# Side-chain changes in a minibinder against an Rsd/AlgQ family anti-sigma factor

A phenylalanine marked one edge of the binding site on the target, an Rsd/AlgQ family anti-sigma factor from a Gammaproteobacteria bacterium. The rest of this mostly helical site mixed aliphatic and polar residues with several acidic ones.

Target sequence: MNDDYQYRISNWLGLRQKLLVKIVEIDKITTENLNTTSSQEKINSFCQYLIDYISSGHFEIYHRLMETLENQSPLALDKINRILNSIQDSTDIAVEFNDQYDMHNSKEIDALFRQRLSDLTESLAERFEMEDLLFDHCTNHYGQSLTA

Starting minibinder, 94 residues: MVEKLEELLELLKELKEYFPTDPEKVIELLEKIEERIEEIKESGEFSPYKVRKVSQFYRYFRGYFLRGTGPKSLKENIIEEMISIVEILIEENR

Folding the sequences together gives this model.
């Protein structure tokens, strides 16, 4: 159980790193080059990594962390629920960005792209902090380590 | 009124049946599922956390399906999770 889960964590953190690289690349898009083919390709690639990261977190990672937290005190469970609610809020922002800008959804890139990207990247930074808090809580409780 | 949830549940079960073998049917189902989810969200009648989770999972599935990416087992698991949540919502609002 632990070896397979460690592999999933490593892959997931690898997705986080790739997403961070994609953020740097997409941040170079300006209002002047927004509708170029090159910019559209960068946006599509970013959206792919974005969805891969957030869905993998839920379906491969958080479920197993929550299983290790059985028998937690009501206070600890309340803190964990607040973390998960914050993660849910960031997920809403991410899926809305993807719906708006992924070319497979047949929507045009609008003038609000830069603002929505800024909102998303701020939300992702908070998400990464919440995910790290979740892991710290789980690893301190059961002695697990995020070091591969 | 759980009627909208029951309609959504039936569409999700059809999605489970036709994915991945009939992509044209899957596209038709996705359009109906999206419409039903938006109606349920706008109604405000049901647990906001769970309704948002179903909406998020739908968007994960839709993204993977339209791109043609992601493992089949992950996409199947997304469908199962949506079904499970909707079943819970129905039970909560009986």

All structures and outcomes were computed by a predictive model, not measured in an assay. The binder faced the site with helices 3 and 4, the latter resting on that phenylalanine, target F59. Each variant was built on the running best and compared with it. Replacements always refer to the binder.

## 1. R62W+E81D

Binder R62, in helix 3, hydrogen-bonded to target N105, and binder E81, in helix 4, lay against target F59. Per the model, the pair probably impaired recognition of the target, and the starting design was kept.

The variant could not be placed reliably. A bulky indole may have suited the polar contact poorly, or the shorter aspartate may have fallen short of the phenyl ring.

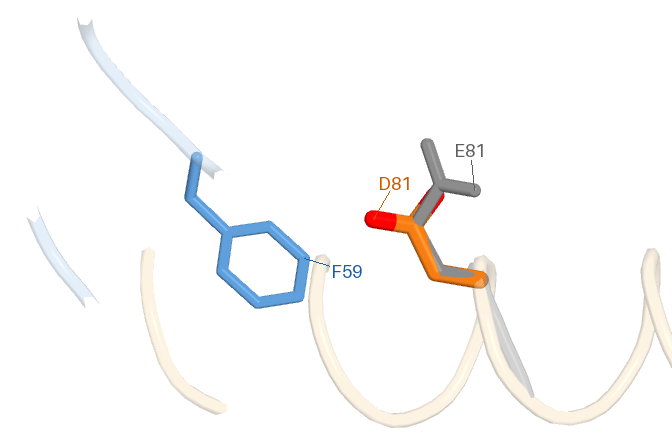
E81D near target F59, overlaid on the earlier design's pose, with the old side chain gray, the new one orange and target residues blue. These views use one predicted model apiece and draw its polar contacts as dashes; the discussion ignores those that don't recur across predictions.

## 2. R52H+R59F+R62Y+N77F

Binder R52 formed salt bridges with target D89 and D92, and binder R59 with target D99. Binder R62 bonded to target N105, while binder N77 grazed target F59. Predicted binding after these replacements was reduced, and they were discarded.

No dependable complex emerged. Exchanging three arginines for largely uncharged rings probably cost the binder much of its attraction to this acidic surface.

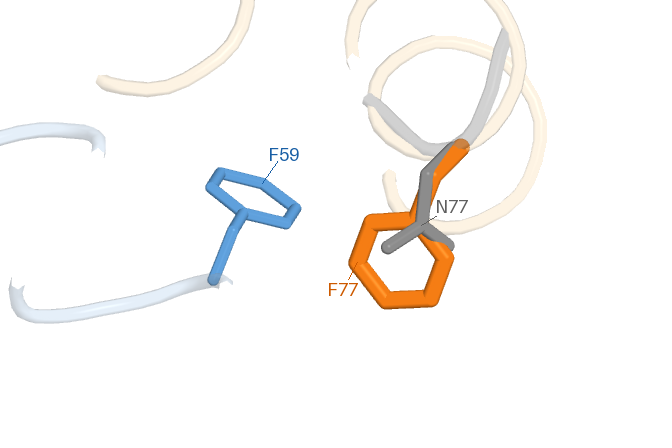
N77F near target F59, overlaid on the earlier design's pose.

## 3. Y49F+R52K+Y60M+Y64Q

All four positions lay in helix 3. Binder Y49 touched target N85 and Q88, and binder R52 engaged target Q88, D89 and D92. Binder Y60 covered target I54, S55, F59, T91 and V95, while binder Y64 touched target I51 and hydrogen-bonded to D52 and S55. Once the replacements were introduced, the design became a tighter binder in the prediction, and the new running best.

Binder F49 kept contact with target Q88, and binder K52 a salt bridge to target D92. Binder M60 fitted against target I54, S55, H58 and F59, and binder Q64 bonded to target D52. Elsewhere, binder R67 reached target C47 and binder T69 engaged target Q48 and D52, although binder F57 left target H58. Slimmer, flexible side chains at 60 and 64 may have let the helix settle better, but no replacement could be credited alone.

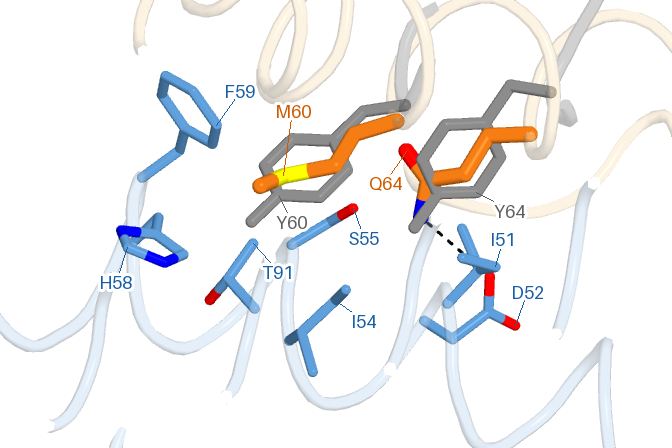
Y60M+Y64Q with target I51, D52, I54, S55, H58, F59 and T91.

## 4. R59E+R67Q

In helix 3, binder R59 paired with target E96 and D99. Binder R67 paired with target D102, bonded to N98 and lay along C47 and Q48. Put simply, the model expected these replacements to make the binder stick much less tightly, and neither was kept.

The binder's position became uncertain. Both arginines' salt bridges were forfeited, and a glutamate facing the target's carboxylates probably added repulsion.

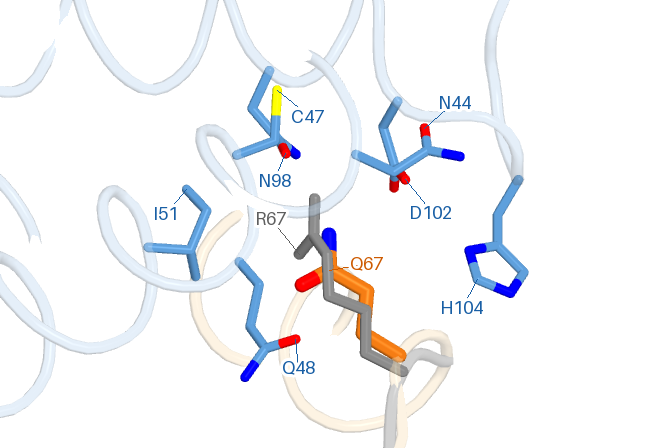
R67Q overlaid on the earlier design's pose, near target C47, Q48, N98 and D102.

## 5. Q64Y+E81Q

Binder Q64 hydrogen-bonded to target D52, and binder E81 rested on target F59. Per the model, the pair probably impaired recognition severely, so the running best stood.

No trustworthy arrangement was found. Tyrosine 64 had been accommodated in the starting design, so any difficulty with it presumably depended on the other changes. Loss of the charge at 81 could also have contributed.

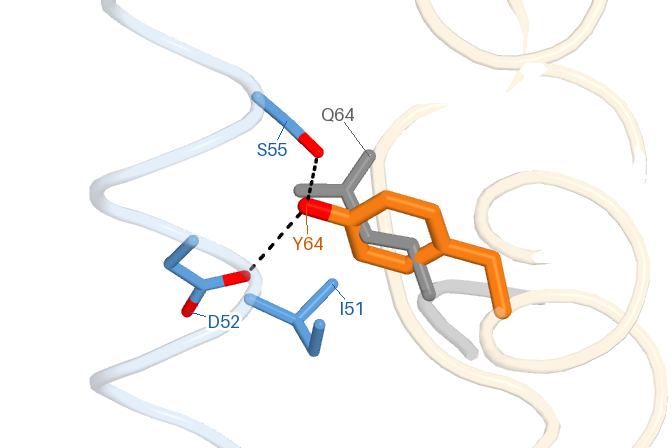
Q64Y with target I51, D52 and S55.

## 6. Q64Y+L74P

The replacement of binder Q64, the partner of target D52, was combined here with one in helix 4, where binder L74 touched target S55, S56, F59 and E60. Modelled binding after the two changes was greatly reduced, and both were dropped.

The complex was again unresolved. Proline lacks a backbone amide hydrogen and could have distorted helix 4, although its effect was not separable from the tyrosine's.

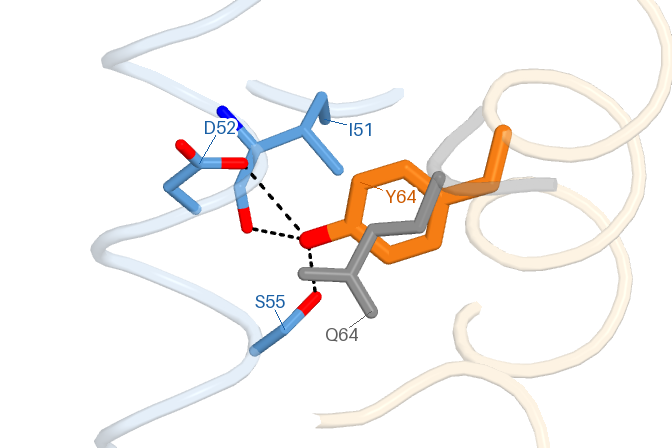
Q64Y beside target I51, D52 and S55.

## 7. R59K+E81F

Binder R59 lay over target V95 and bridged E96 and D99, while binder E81 contacted target F59. With these replacements introduced, the design was predicted to be a far weaker binder and was set aside.

The model found no convincing placement, even with a positive charge retained at binder position 59. Lysine may have lacked the reach and broad hydrogen-bonding group of arginine, or the ring at 81 may have crowded the interface.

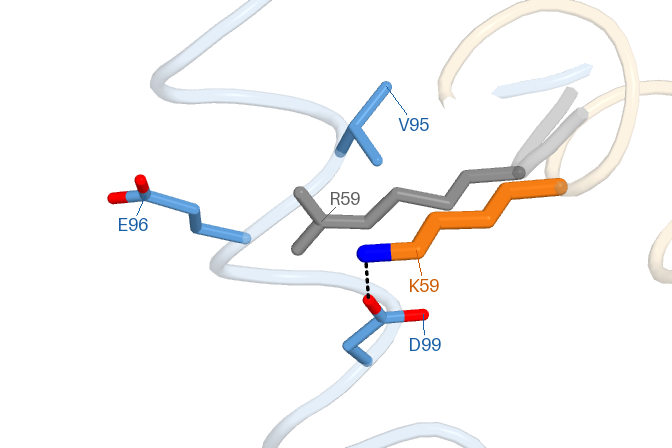
R59K with target V95, E96 and D99.

## 8. K53R+F57L+R59H+L74Y

Binder K53 touched target Q88, binder F57 and L74 both met target F59, and binder R59 paired with target E96 and D99. Put simply, the variant was computed to stick far less tightly, and the running best was retained.

No binding mode was well supported. A short, mostly neutral histidine was unlikely to sustain the salt bridges, and reshaping two neighbours of target F59 may have spoiled the fit around its ring.

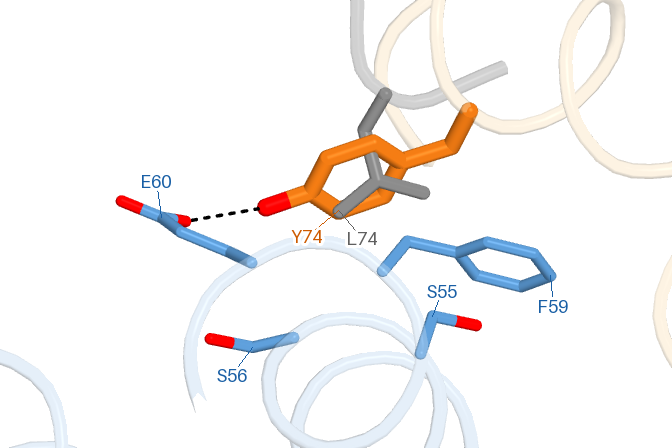
L74Y with target S55, S56, F59 and E60.

## 9. F49L+K52Q+F57E+L66I

Along helix 3, binder F49 touched target Q88, and binder K52 paired with target D92. Binder F57 met target F59, and binder L66 lay against target H104, with a backbone hydrogen bond. Per the model, this set probably impaired recognition greatly, and it was not carried forward.

The variant had no reliable pose. Removing a positive charge and putting a carboxylate beside the target's phenyl ring were both plausible causes.

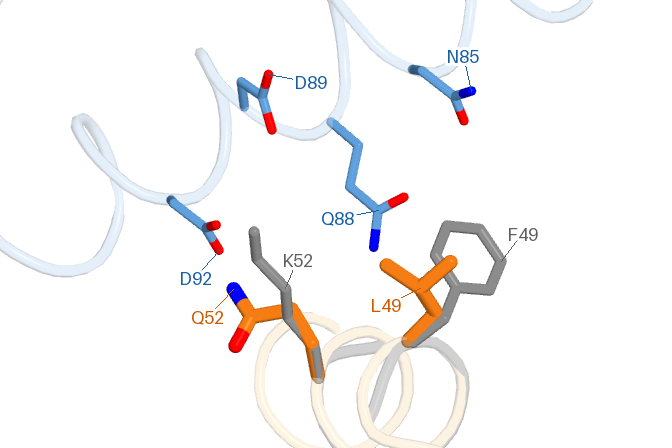
F49L+K52Q overlaid on the earlier design's pose, near target N85, Q88, D89 and D92.

## 10. G63S+I78Q

Binder G63, in helix 3, had no consistent contact with the target, and binder I78, in helix 4, packed against target F59. Predicted binding after these replacements was greatly improved, and the variant became the running best.

Binder S63 touched target I51 and hydrogen-bonded to N98, while binder Q78 preserved the contact with target F59. Neighbouring binder Q64 gained contact with target I51 and a hydrogen bond to S55. Serine may have filled a small gap and steadied the helix relative to glycine, but the glutamine's share of the gain was unknown.

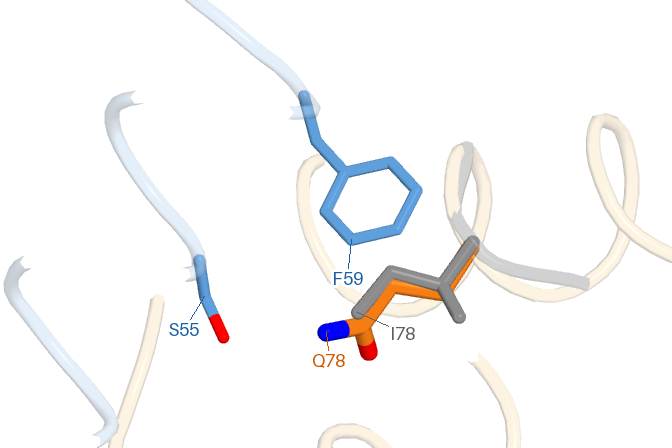
I78Q with target S55 and F59.

## 11. L74F+E81Q

In helix 4, binder L74 touched target S55, F59 and E60, and binder E81 also lay on target F59. Once both were replaced, the design became a much weaker binder in the model and was discarded.

Binder F74 contacted target S55, S56 and E60 but not F59, which binder Q81 only brushed. Binder T69 lost its hydrogen bond to target D52, while binder R67 gained one to the backbone of target N44. Looser packing around the target's phenylalanine was a likely explanation.

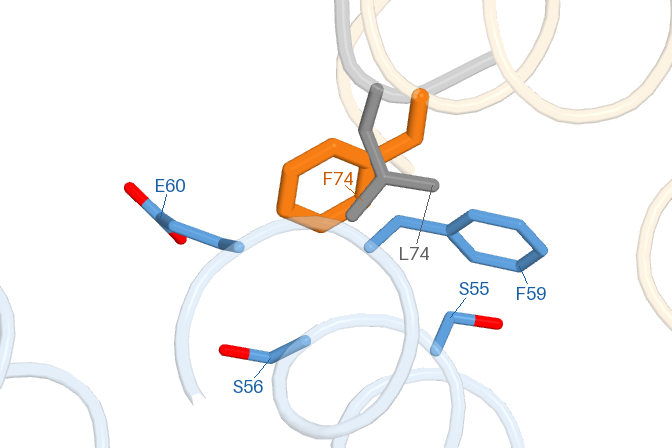
L74F with target S55, S56, F59 and E60.

## 12. S63D+R67M+Q78N+E81D

Binder S63 engaged target I51 and N98, and binder R67 paired with target D102. Binder Q78 and E81 both rested on target F59. Put simply, these replacements were predicted to loosen the binder's hold greatly, and none was kept.

No credible complex was obtained. Methionine could not form the salt bridge, aspartate 63 brought negative charge to an acidic site, and the shortened helix 4 side chains may have missed the ring.

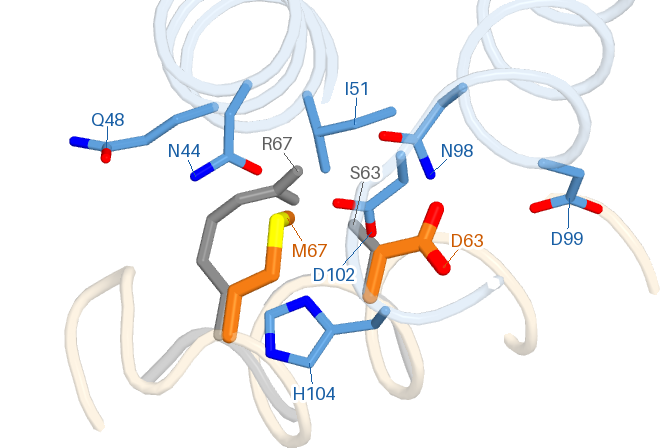
R67M+S63D overlaid on the earlier design's pose, near target Q48, I51, N98, D102 and H104.

## 13. S47D+E81Q

Binder S47 sat in a loop without lasting target contact, and binder E81 touched target F59. Per the model, the pair probably impaired recognition severely, leaving the running best unchanged.

The binder could not be positioned with confidence, which the contacts did not readily explain. E81Q had also appeared in variants 5 and 11, making it a suspect, but never alone.

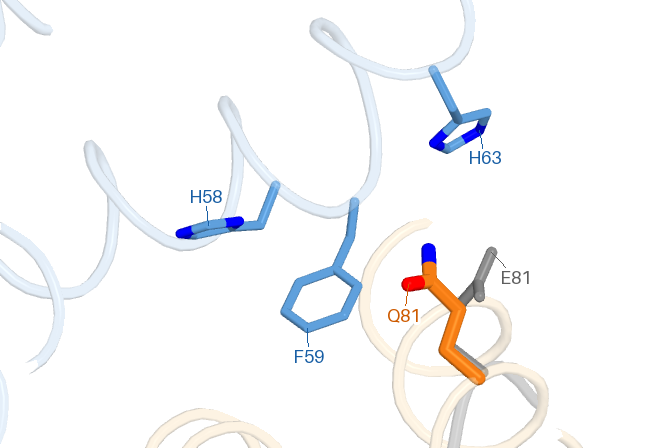
E81Q with target H58, F59 and H63.

## 14. Q56D+R59Q+R67K+L74G

Binder Q56 hydrogen-bonded to target Q88 and D92 and touched T91. Binder R59 and R67 formed salt bridges to target E96, D99 and D102 between them, and binder L74 packed against target S55, F59 and E60. Computed binding after these replacements was sharply reduced, and they were rejected.

The binder adopted a different pose. Binder K67 paired with target D99 instead, binder Q59 had no stable partner, and binder D56 and G74 merely skimmed the surface. Losing several anchors together probably allowed the shift.

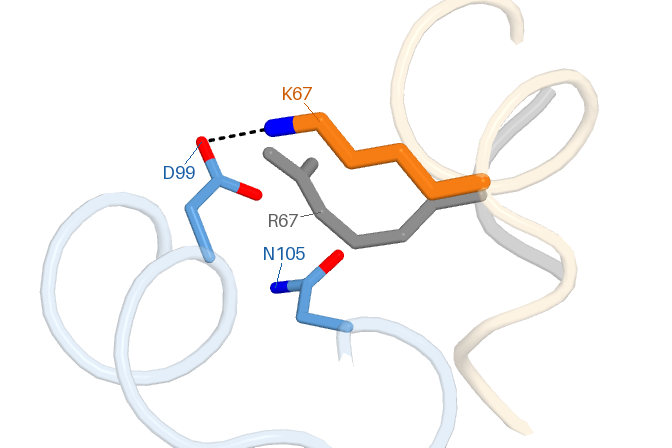
R67K with target D99 and N105, the old binder overlaid on the new pose.

## 15. F49M+K53Q+Q64E+L66F

Binder F49 and K53 contacted target Q88, and binder L66 contacted target H104. Binder Q64 touched target I51 and bonded to D52 and S55. With the replacements in place, the design was expected to be a far weaker binder and was not retained.

Binder E64 still engaged target I51 and S55 but placed its negative charge close to D52. The other three new side chains made only marginal contact, and binder S63 left target I51. Repulsion and poorer packing probably outweighed the contacts gained elsewhere, such as binder M60 with target V95.

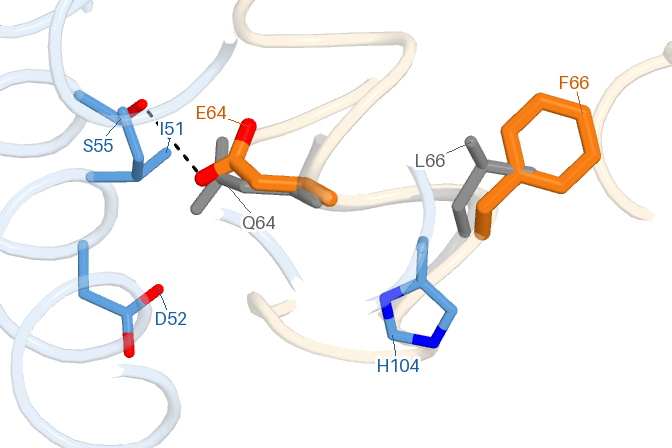
Q64E+L66F with target I51, D52, S55 and H104.

## 16. K52V+Q56E+M60F+N77D

Binder K52 paired with target D89, and binder Q56 bonded to target Q88 and D92. Binder M60 lay against target I54, S55, H58 and F59, and binder N77 also touched that phenylalanine. Put simply, the variant was predicted to stick much less tightly, and it was dropped.

Its placement was unresolved. Losing a lysine while adding two carboxylates probably disfavoured the acidic site, and a rigid ring at 60 may have fitted less well than methionine.

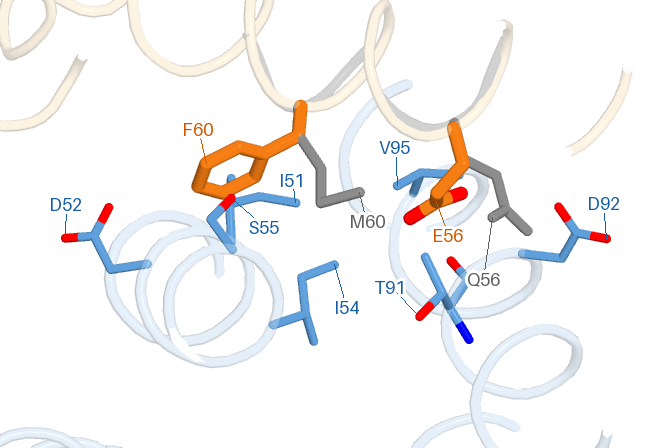
M60F+Q56E overlaid on the earlier design's pose, near target I54, S55, T91, D92 and V95.

## The final design and the target's preferences

Variant 10 was the best design overall, carrying Y49F+R52K+Y60M+G63S+Y64Q+I78Q. Its interface was modelled with confidence, and its predicted binding far exceeded that of the start.

Final sequence: MVEKLEELLELLKELKEYFPTDPEKVIELLEKIEERIEEIKESGEFSPFKVKKVSQFYRMFRSQFLRGTGPKSLKENQIEEMISIVEILIEENR

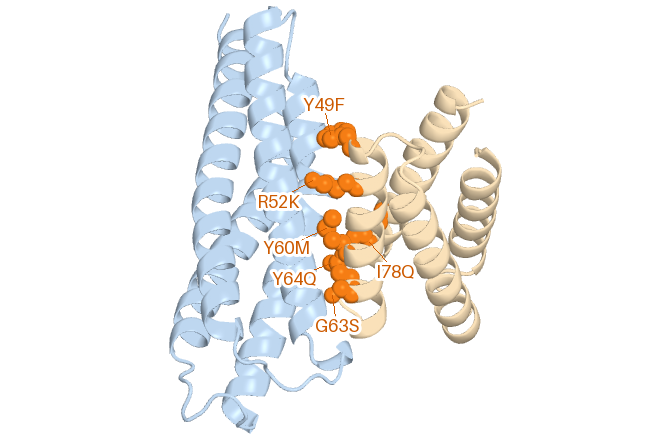
The whole final complex, with the target pale blue, the binder pale orange and side chains that differ from the start as orange spheres.

Because every variant combined replacements, preferences at single positions remained inferences. The predictions favored positive side chains along helix 3: binder K52 near target D89 and D92, binder R59 at target E96 and D99, binder R62 at target D99, and binder R67 at target D102. They also favored neutral hydrogen-bonding groups, with binder Q56 at target Q88 and D92, binder S63 at target N98, and binder Q64 and T69 at target D52.

Around target F59, the favored arrangement combined nonpolar binder F57, M60 and L74 with binder N77, Q78 and E81, whose polar side chains also packed against the ring. Binder F49 and K53 covered target Q88, and binder L66 met target H104. The predictions argued against adding carboxylates opposite the acidic surface, against replacing binder R59 or R67 even with lysine, and against disturbing binder L74 or E81 beside the target's phenylalanine.